Researcher: The target is an HTH marR-type domain-containing protein from Streptosporangiales, possibly just one domain of it: MSVDDERDRLIDRIGQIQRELGRFFAESRQQSSPLLDSNLTMRQLKVVLLLSVRGSASGQDLAQHLGVGLGTVTGIVDRLIGHGLVTRREDPSDRRVRRVELTPEGRTLVERISESGIDDFRLLLQRLDTRLLRDLYDVMDRVQAVAAELYEDPPESKVG

The starting design is a 64-residue minibinder: MSKKELIKKAIKFYNILSELIKEIEKEIEENEDDDDSDKEVKLLLYLILMQFFMKKLISKMKKQ

Predicted starting complex, target first:
């Protein structure tokens, strides 16, 4: 009867479905490397993600987005360059401005990190309101049934 | 359940993922220098993977 009990049950069931769906991802993940051991700090990850979305950015753009000074951005970018994940080039319109962009290795790291977040998904569910959890469960339950039919297999119901 | 209803539910899930992604992006922006945010960024990247999976699944359902 308690809303808290319902929330806990929804979160557990969504997590179970997500793990079952992850078996379908596991077949796809064999074609891409699993998570590389990332020794990146959170600020370094934010820069990599921002560049993934924006394509390139100046140091000033990064500083404004991160809310830190330009010297801090320079250190973050220098470390990312040392890891081979980003590079700098001159801005064609102003040679005193340097733009930062991902290398192919940086793009590959973004893809690999996105593959590894399954366990952290449960923590997100704890932050969602109950109505969204109900909607999410209903949809994921239906998606699991469809996925089972399309990738086959095995006849007998998985969710029962 | 009809194929159209299943596709509609799958699209709803895709849209829920988009909303979760927006929430995590906002929280990353609001807490940019917090060392405890690594899980939030990894979670963001995982949600993008789920969104790719749902896009592939929806495409397969429409072709079947």
């Amino acid at each position: 009867m308690s809303v808290d009990d319902e929330r806990d049950r929804l979160i557990d069931r969504i997590g179970q479905i997500q793990r079952e769906l992850g078996r379908f991802f596991a077949e796809s993940r064999q074609q891409s490397s699993p998570l590389l051991d990332s020794n990146l700090t959170m600020r370094q990850l934010k820069v990599v993600l921002l560049l993934s979305v924006r394509g390139s950015a100046s140091g000033q753009d990064l500083a404004q987005h991160l809310g830190v000074g330009l010297g801090t951005v320079t250190g973050i970018v220098d470390r990312l360059i040392g890891h081979g994940l980003v590079t700098r080039r001159e801005d064609p319109s102003d040679r005193r401005v340097r733009r930062v962009e991902l290398t192919p290795e940086g793009r590959t790291l973004v893809e690999r990190i996105s593959e590894s977040g399954i366990d952290d998904f449960r923590l997100l569910l704890q932050r969602l309101d109950t109505r969204l959890l109900r909607d999410l469960y209903d949809v994921m339950d239906r998606v699991q049934a469809v996925a089972a039919e399309l990738y086959e297999d095995p006849p007998e119901s998985k969710v029962g | 359940m009809s194929k159209k209803e299943l596709i509609k539910k799958a699209i709803k899930f895709y849209n829920i993922l988009s909303e979760l992604i927006k929430e995590i992006e906002k929280e990353i922006e609001e807490n940019e220098d917090d060392d405890d945010s690594d899980k939030e960024v990894k979670l963001l990247l995982y949600l993008i993977l789920m969104q790719f999976f749902m896009k592939k699944l929806i495409s397969k359902m429409k072709k079947q």

What is the site like?

Modeller: It is formed by target helices, with nonpolar residues such as Phe25, Met42, Leu49, Phe121 and Met140 among polar ones such as Gln18, Lys46, Asp120 and Asp135. The two-helix starting binder has no reliable placement on it. Plausible as they may be, all structures and binding effects here are computed, not measured. Each step edits the current lead, and only improvements carry forward.

Researcher: Is K39S/M54F/K56Q worth making in the binder?

Modeller: Probably not; binding is predicted to fall. All three edits lie in the second helix. Neither version docks convincingly, so contacts offer no explanation, and the starting design remains the current lead.

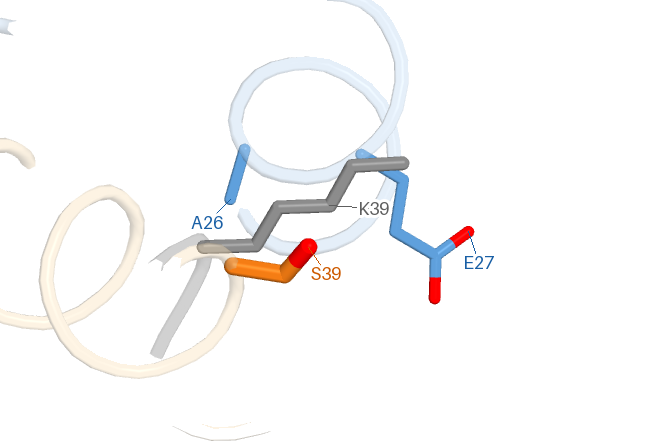
K39S near target Ala26 and Glu27, with the old binder overlaid on the new pose, the old side chain gray, the new orange and target residues blue. Dashes in these pictures mark polar contacts in a single prediction; some don't hold up in repeat predictions, and the text doesn't count them.

Researcher: Does I48F/F52L/F53Q weaken the binder's hold?

Modeller: No, the predicted hold becomes much firmer, and this becomes the current lead. The second helix now finds a defined position: Phe48 rests on target Lys46, Leu52 on target Leu49, Leu50 and Val53, and Gln53 on target Phe25. Rearranging the bulky side chains may let the helix fit, though no edit can be credited alone.

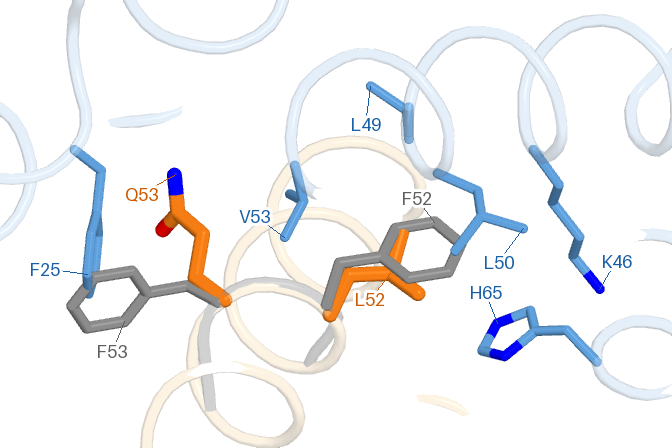
F52L and F53Q near target Phe25, Leu49, Leu50 and Val53, with the old binder overlaid on the new pose.

Researcher: After I16R/Y46L/F48Y, does it bind more or less avidly?

Modeller: Far less avidly, the prediction suggests, with no dependable pose left. In the current lead, first-helix Ile16 touches target Leu132 and Leu136, an oily setting for arginine. Binder Tyr46 hydrogen-bonds to target Gln18 and covers the stretch from Ser114 to Phe121, which leucine may fill poorly. Binder position 48 also gains a hydroxyl beside target Lys46.

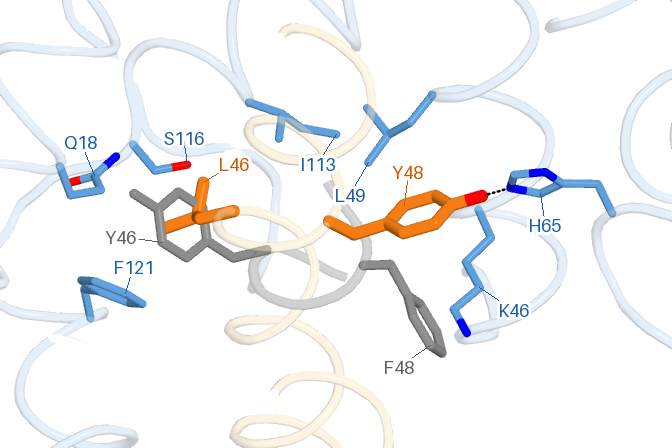
Y46L and F48Y with target Gln18, Lys46, His65 and Phe121.

Researcher: What affinity change is expected for F13Y/Y46F/K56Q?

Modeller: An increase, making this the current lead. Binder Tyr13 keeps phenylalanine's contacts with target Leu136, Val139 and Met140. Binder Phe46 preserves the ring's packing but gives up the hydrogen bond to target Gln18, which binder Gln53 now makes. Binder Gln56 loses a bond to the backbone of target Val53 but adds contact with Phe25. Binder Leu57 and Lys60 also reach target Phe25 and Leu150, respectively, so better seating of the helix end may contribute.

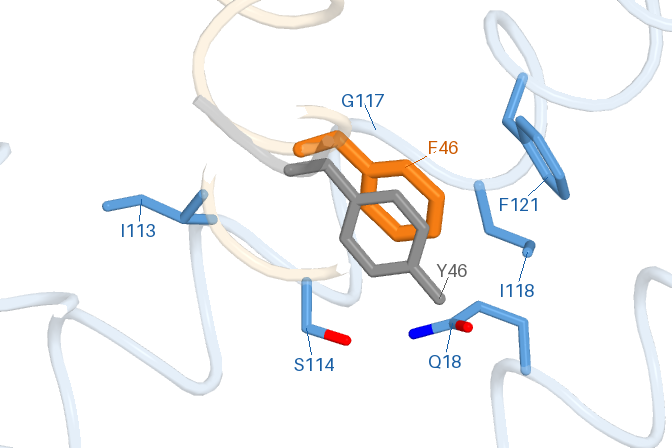
Y46F among target Gln18, Ser114, Gly117, Ile118 and Phe121.

Researcher: Would L6G/L47P/M61E be worthwhile?

Modeller: Probably not; predicted binding falls steeply, and the docking becomes uncertain. Binder Leu6 normally lies against target Arg142, Leu47 against target Phe121 and Leu124, and Met61 against target Val146. The edits replace nonpolar side chains, and glycine and proline also tend to destabilize helices.

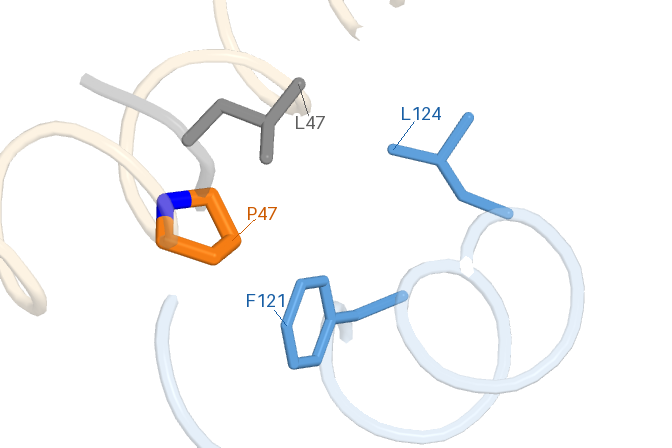
L47P beside target Phe121 and Leu124, with the variant overlaid on the earlier pose.

Researcher: Does A10M/K39S/M54F loosen the hold?

Modeller: No, the modelled hold is far firmer, and this becomes the current lead. Binder Ala10 only grazes the target, whereas Met10 settles on its Val143. Binder position 54 moves from Val143 to target Met140, and Ser39 hydrogen-bonds to target Asp120, which lysine only leaned on. Binder Lys9 switches its salt bridge from target Asp138 to Asp135. K39S and M54F also appear in the first step, so their value may depend on the surrounding sequence.

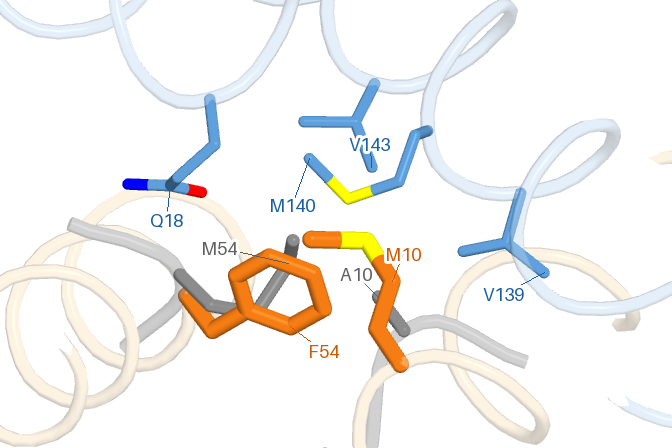
M54F and A10M with target Val139, Met140 and Val143.

Researcher: With L47F/F48Y/M50E, is binding more or less avid?

Modeller: Much less avid, as predicted here. Binder Phe47 retains leucine's partners, and Tyr48 even adds a hydrogen bond to target His65. But binder Met50 touches target Gln18, Phe121 and Met140, while glutamate keeps only Gln18. A charge in that largely nonpolar pocket is a likely cost.

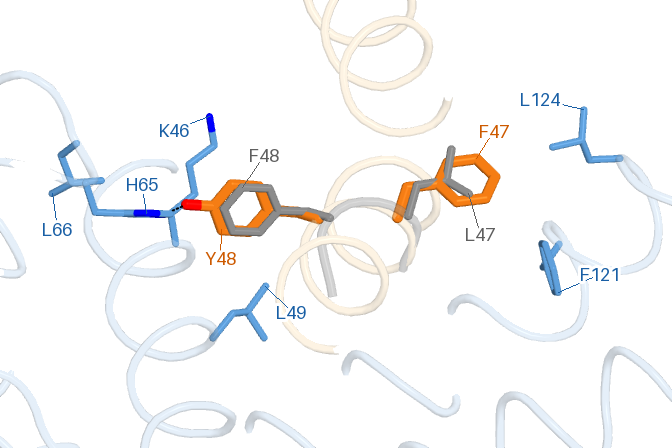
F48Y and L47F with target Lys46, Leu49, His65, Phe121 and Leu124.

Researcher: How is K9L/Y13W/S39G expected to change affinity?

Modeller: A decrease is expected. Binder Leu9 still touches target Val139 but cannot form lysine's salt bridge with Asp135. In the current lead, binder Tyr13 hydrogen-bonds to target Asp135 and the Leu136 backbone; tryptophan loses those bonds and the contact with Leu132. Binder Gly39 drops the bond to target Asp120. Together, these polar links seem useful.

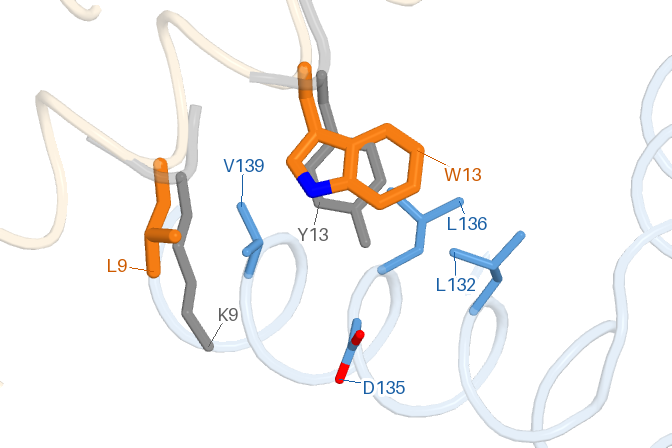
Y13W and K9L with target Leu132, Asp135, Leu136 and Val139.

Researcher: Is L44N/M50E/L57M worth a try?

Modeller: Probably not; binding is predicted to drop sharply, and the binder shifts. Its Asn44 scarcely reaches target Met42, where leucine fits, and its Glu50 leaves target Phe121 and Met140. Binder Met57 trades target Phe25 and Tyr151 for Val143 and Val146. Polar groups at two greasy contacts may unseat the second helix.

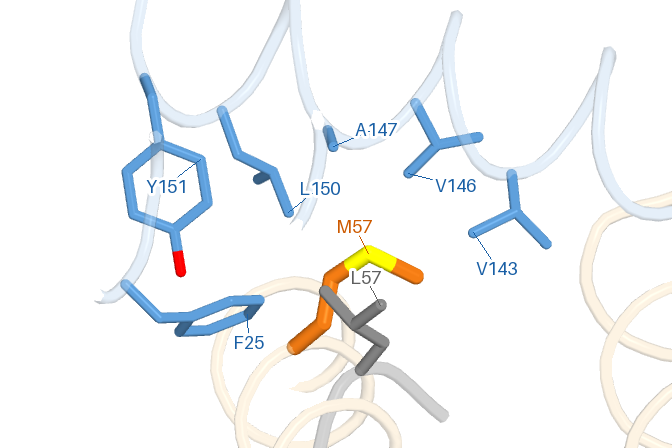
L57M with target Phe25, Val143, Val146, Ala147 and Tyr151.

Researcher: Does E25D/K42R/L57K reduce the hold?

Modeller: Yes, the computed hold is greatly reduced, with no clear placement. Binder Glu25 forms a salt bridge with target Lys46 that shorter aspartate might miss. Binder Lys42, beside target Ser116, keeps its charge as arginine. Binder Leu57 nestles among target Phe25, Ala147 and Tyr151, where lysine's charge seems ill suited.

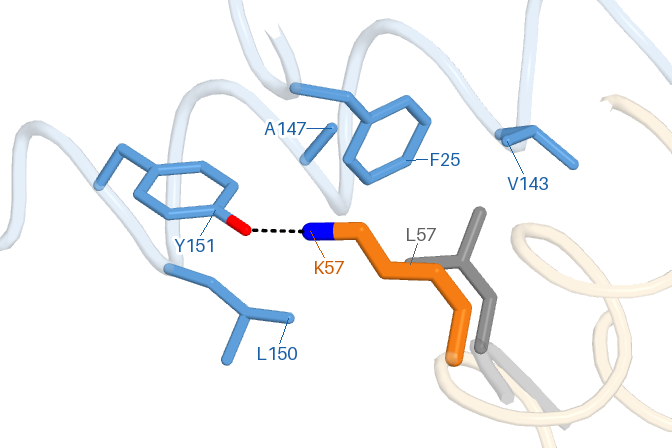
L57K with target Phe25, Ala147 and Tyr151.

Researcher: Does L43Y/Q53M/K60Q bind more or less avidly?

Modeller: Far less avidly in the model, which cannot place it reliably. Tyrosine may crowd binder Leu43's spot against target Asp120 and Phe121. Methionine cannot reproduce binder Gln53's hydrogen bond to target Gln18, and glutamine shortens binder position 60, which rests on target Tyr151.

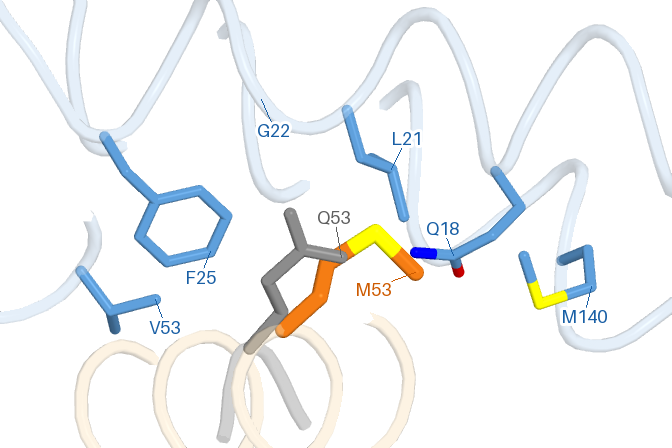
Q53M near target Gln18 and Phe25, with the variant overlaid on the earlier pose.

Researcher: What is the expected affinity change for S2D/L47Y/Q56F?

Modeller: A large decrease, without a trustworthy pose. Binder Ser2, in the opening loop, has no lasting target contact. Binder Leu47 meets target Phe121 and Leu124, and binder Gln56 meets target Phe25 and Val53. New rings might fit these places poorly, but the contacts don't settle it.

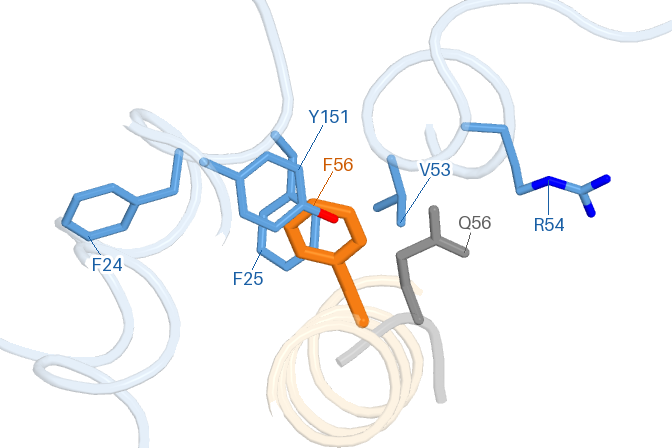
Q56F near target Phe25 and Val53, with the variant overlaid on the earlier pose.

Researcher: Would Y13M/F48S/K60W pay off?

Modeller: Probably not; a large fall in binding is predicted. Binder Met13 keeps target Leu136 and Val139 but lacks tyrosine's hydrogen bonds. Binder Ser48 gives up the ring's contact with target Lys46 and only brushes Leu49. Binder Trp60 leaves target Tyr151 for Phe24, Phe25 and Leu150, apparently without compensating.

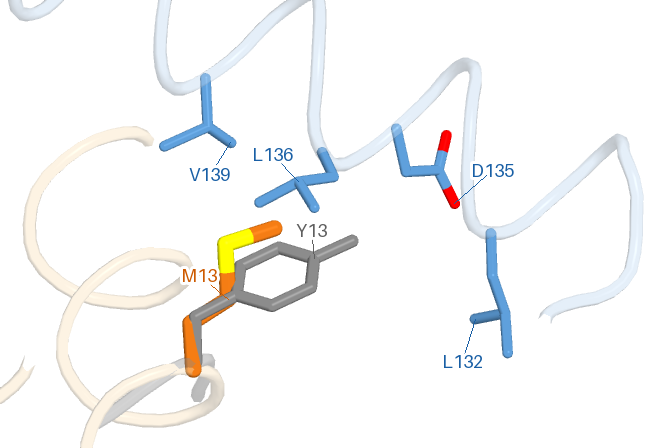
Y13M with target Leu132, Asp135, Leu136 and Val139.

Researcher: Is the hold weakened by Q53W/F54V/K60N?

Modeller: Yes, the predicted hold is much weaker, and the binder moves. Its Trp53 spreads over target Leu21, Gly22 and Phe25 but loses the bond to Gln18. Binder Val54 touches target Val143 instead of Met140, and Asn60 finds no steady partner. The first helix also rearranges, so the new packing may come at the expense of the overall fit.

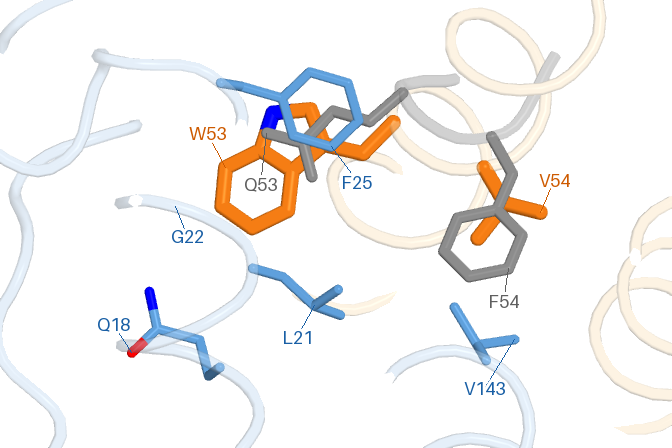
Q53W and F54V near target Gln18, Leu21, Phe25 and Val143, with the old binder overlaid on the new pose.

Researcher: After L44H/L45V/Q53N, is binding more or less avid?

Modeller: Much less avid, by prediction, and the pose is unresolved. Binder Leu44 and Leu45 both press on target Met42, the latter also on target Leu45, Leu49 and Ile113. Histidine is more polar and valine shorter, so this cluster probably suffers. Binder Asn53 keeps an amide but may fall short of target Gln18.

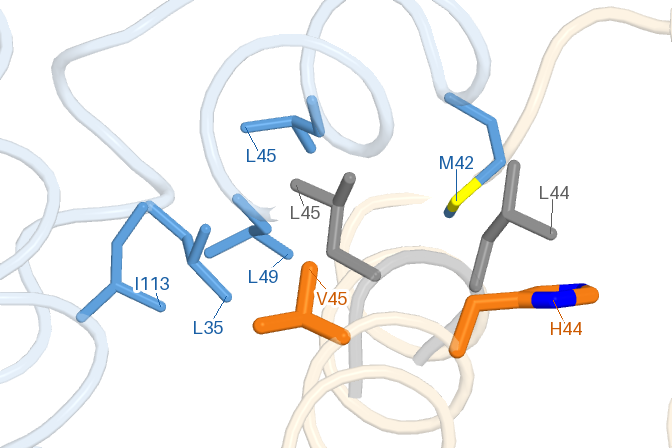
L45V and L44H with target Met42, Leu45, Leu49 and Ile113.

Researcher: What should K42R/F46Y/Q53R do to affinity?

Modeller: A large decrease is expected, although binder Arg42 swaps contact with target Ser116 for a salt bridge to Asp120. Binder Tyr46 keeps most of phenylalanine's packing and Arg53 stays on target Phe25, but both lose target Gln18. Binder Met50 also leaves target Met140. Disturbing this central region may outweigh the new charge pair.

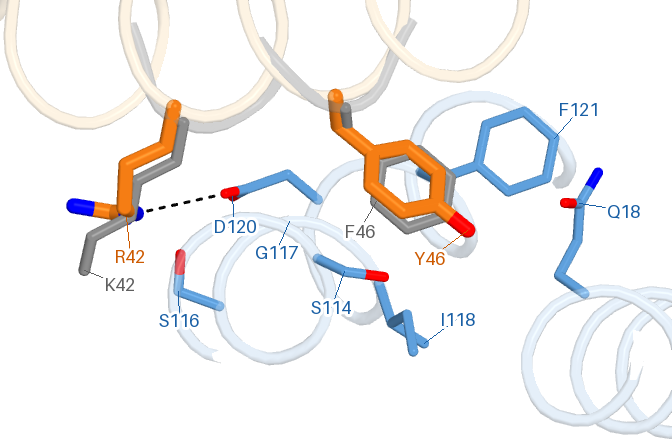
F46Y and K42R with target Gln18, Ser116, Asp120 and Phe121.

Researcher: Is S39R/F48N/M50E worth making?

Modeller: Probably not; predicted binding falls a long way. Binder Arg39 replaces serine's hydrogen bond to target Asp120 with a salt bridge. However, binder Asn48 hardly meets target Lys46 and Leu49, Glu50 loses target Met140, and Lys9 and Tyr13 lose their bonds to target Asp135. Reduced nonpolar packing is a plausible cause.

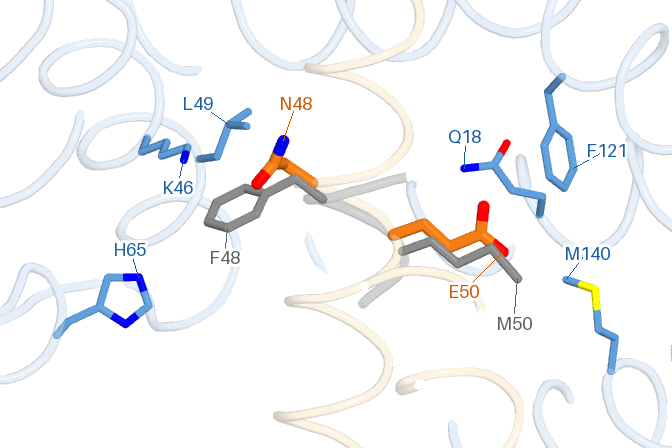
M50E and F48N with target Gln18, Lys46, Leu49, Phe121 and Met140.

Researcher: Does M1E/V41I/F46L lessen the hold?

Modeller: Yes, the modelled hold is greatly reduced, with no convincing pose. Binder Met1 bonds to target Arg142 through its backbone, which glutamate could also do, and V41I adds just one carbon beside target Met42. Losing binder Phe46's ring over target Gly117 and Phe121 is a likelier cause, consistent with the earlier leucine there, though neither step isolates it.

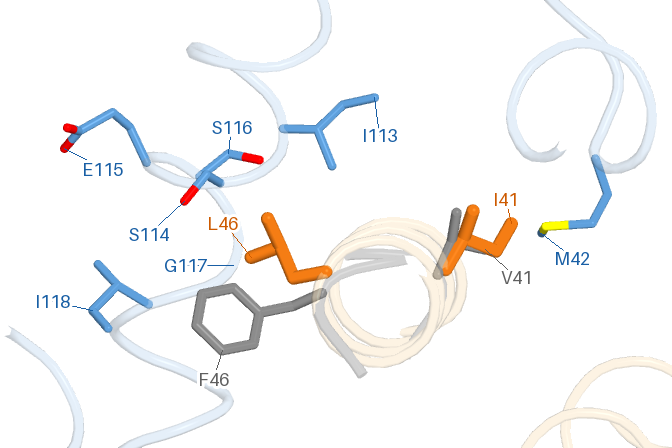
F46L and V41I near target Met42, Ser114, Gly117 and Ile118, with the variant overlaid on the earlier pose.

Researcher: Which design is best overall?

Modeller: The one carrying A10M/F13Y/K39S/Y46F/I48F/F52L/F53Q/M54F/K56Q, with a confident interface and far better predicted binding than the start: MSKKELIKKMIKYYNILSELIKEIEKEIEENEDDDDSDSEVKLLLFLFLMQLQFKQLISKMKKQ

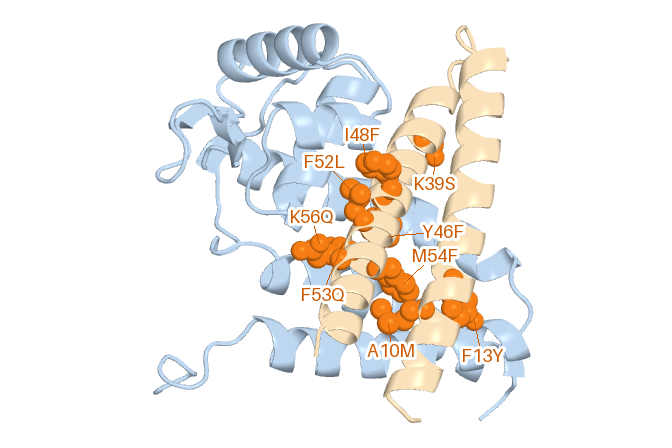
The final complex, with the target pale blue, the binder pale orange and side chains that differ from the start as orange spheres.

Researcher: What does this target want from a binder?

Modeller: The predictions favor a largely nonpolar second helix. That means binder Phe46 over target Gly117 and Phe121, Phe48 against target Lys46 and Leu49, and Met50 and Phe54 at target Met140, supported by leucines at binder positions 43, 44, 45, 47, 52 and 57. On the first helix, they favor Met10 against target Val143.

They also favor well-placed polar partners: binder Gln53 for target Gln18, Ser39 for target Asp120, and Lys9 and Tyr13 for target Asp135. They disfavor charge at binder positions 50 and 57, shrinking the rings at 46 and 48, replacing Gln53, and helix-breaking residues. An extra salt bridge does not appear to repay lost packing. Because every step combines edits, these preferences for individual positions remain inferences.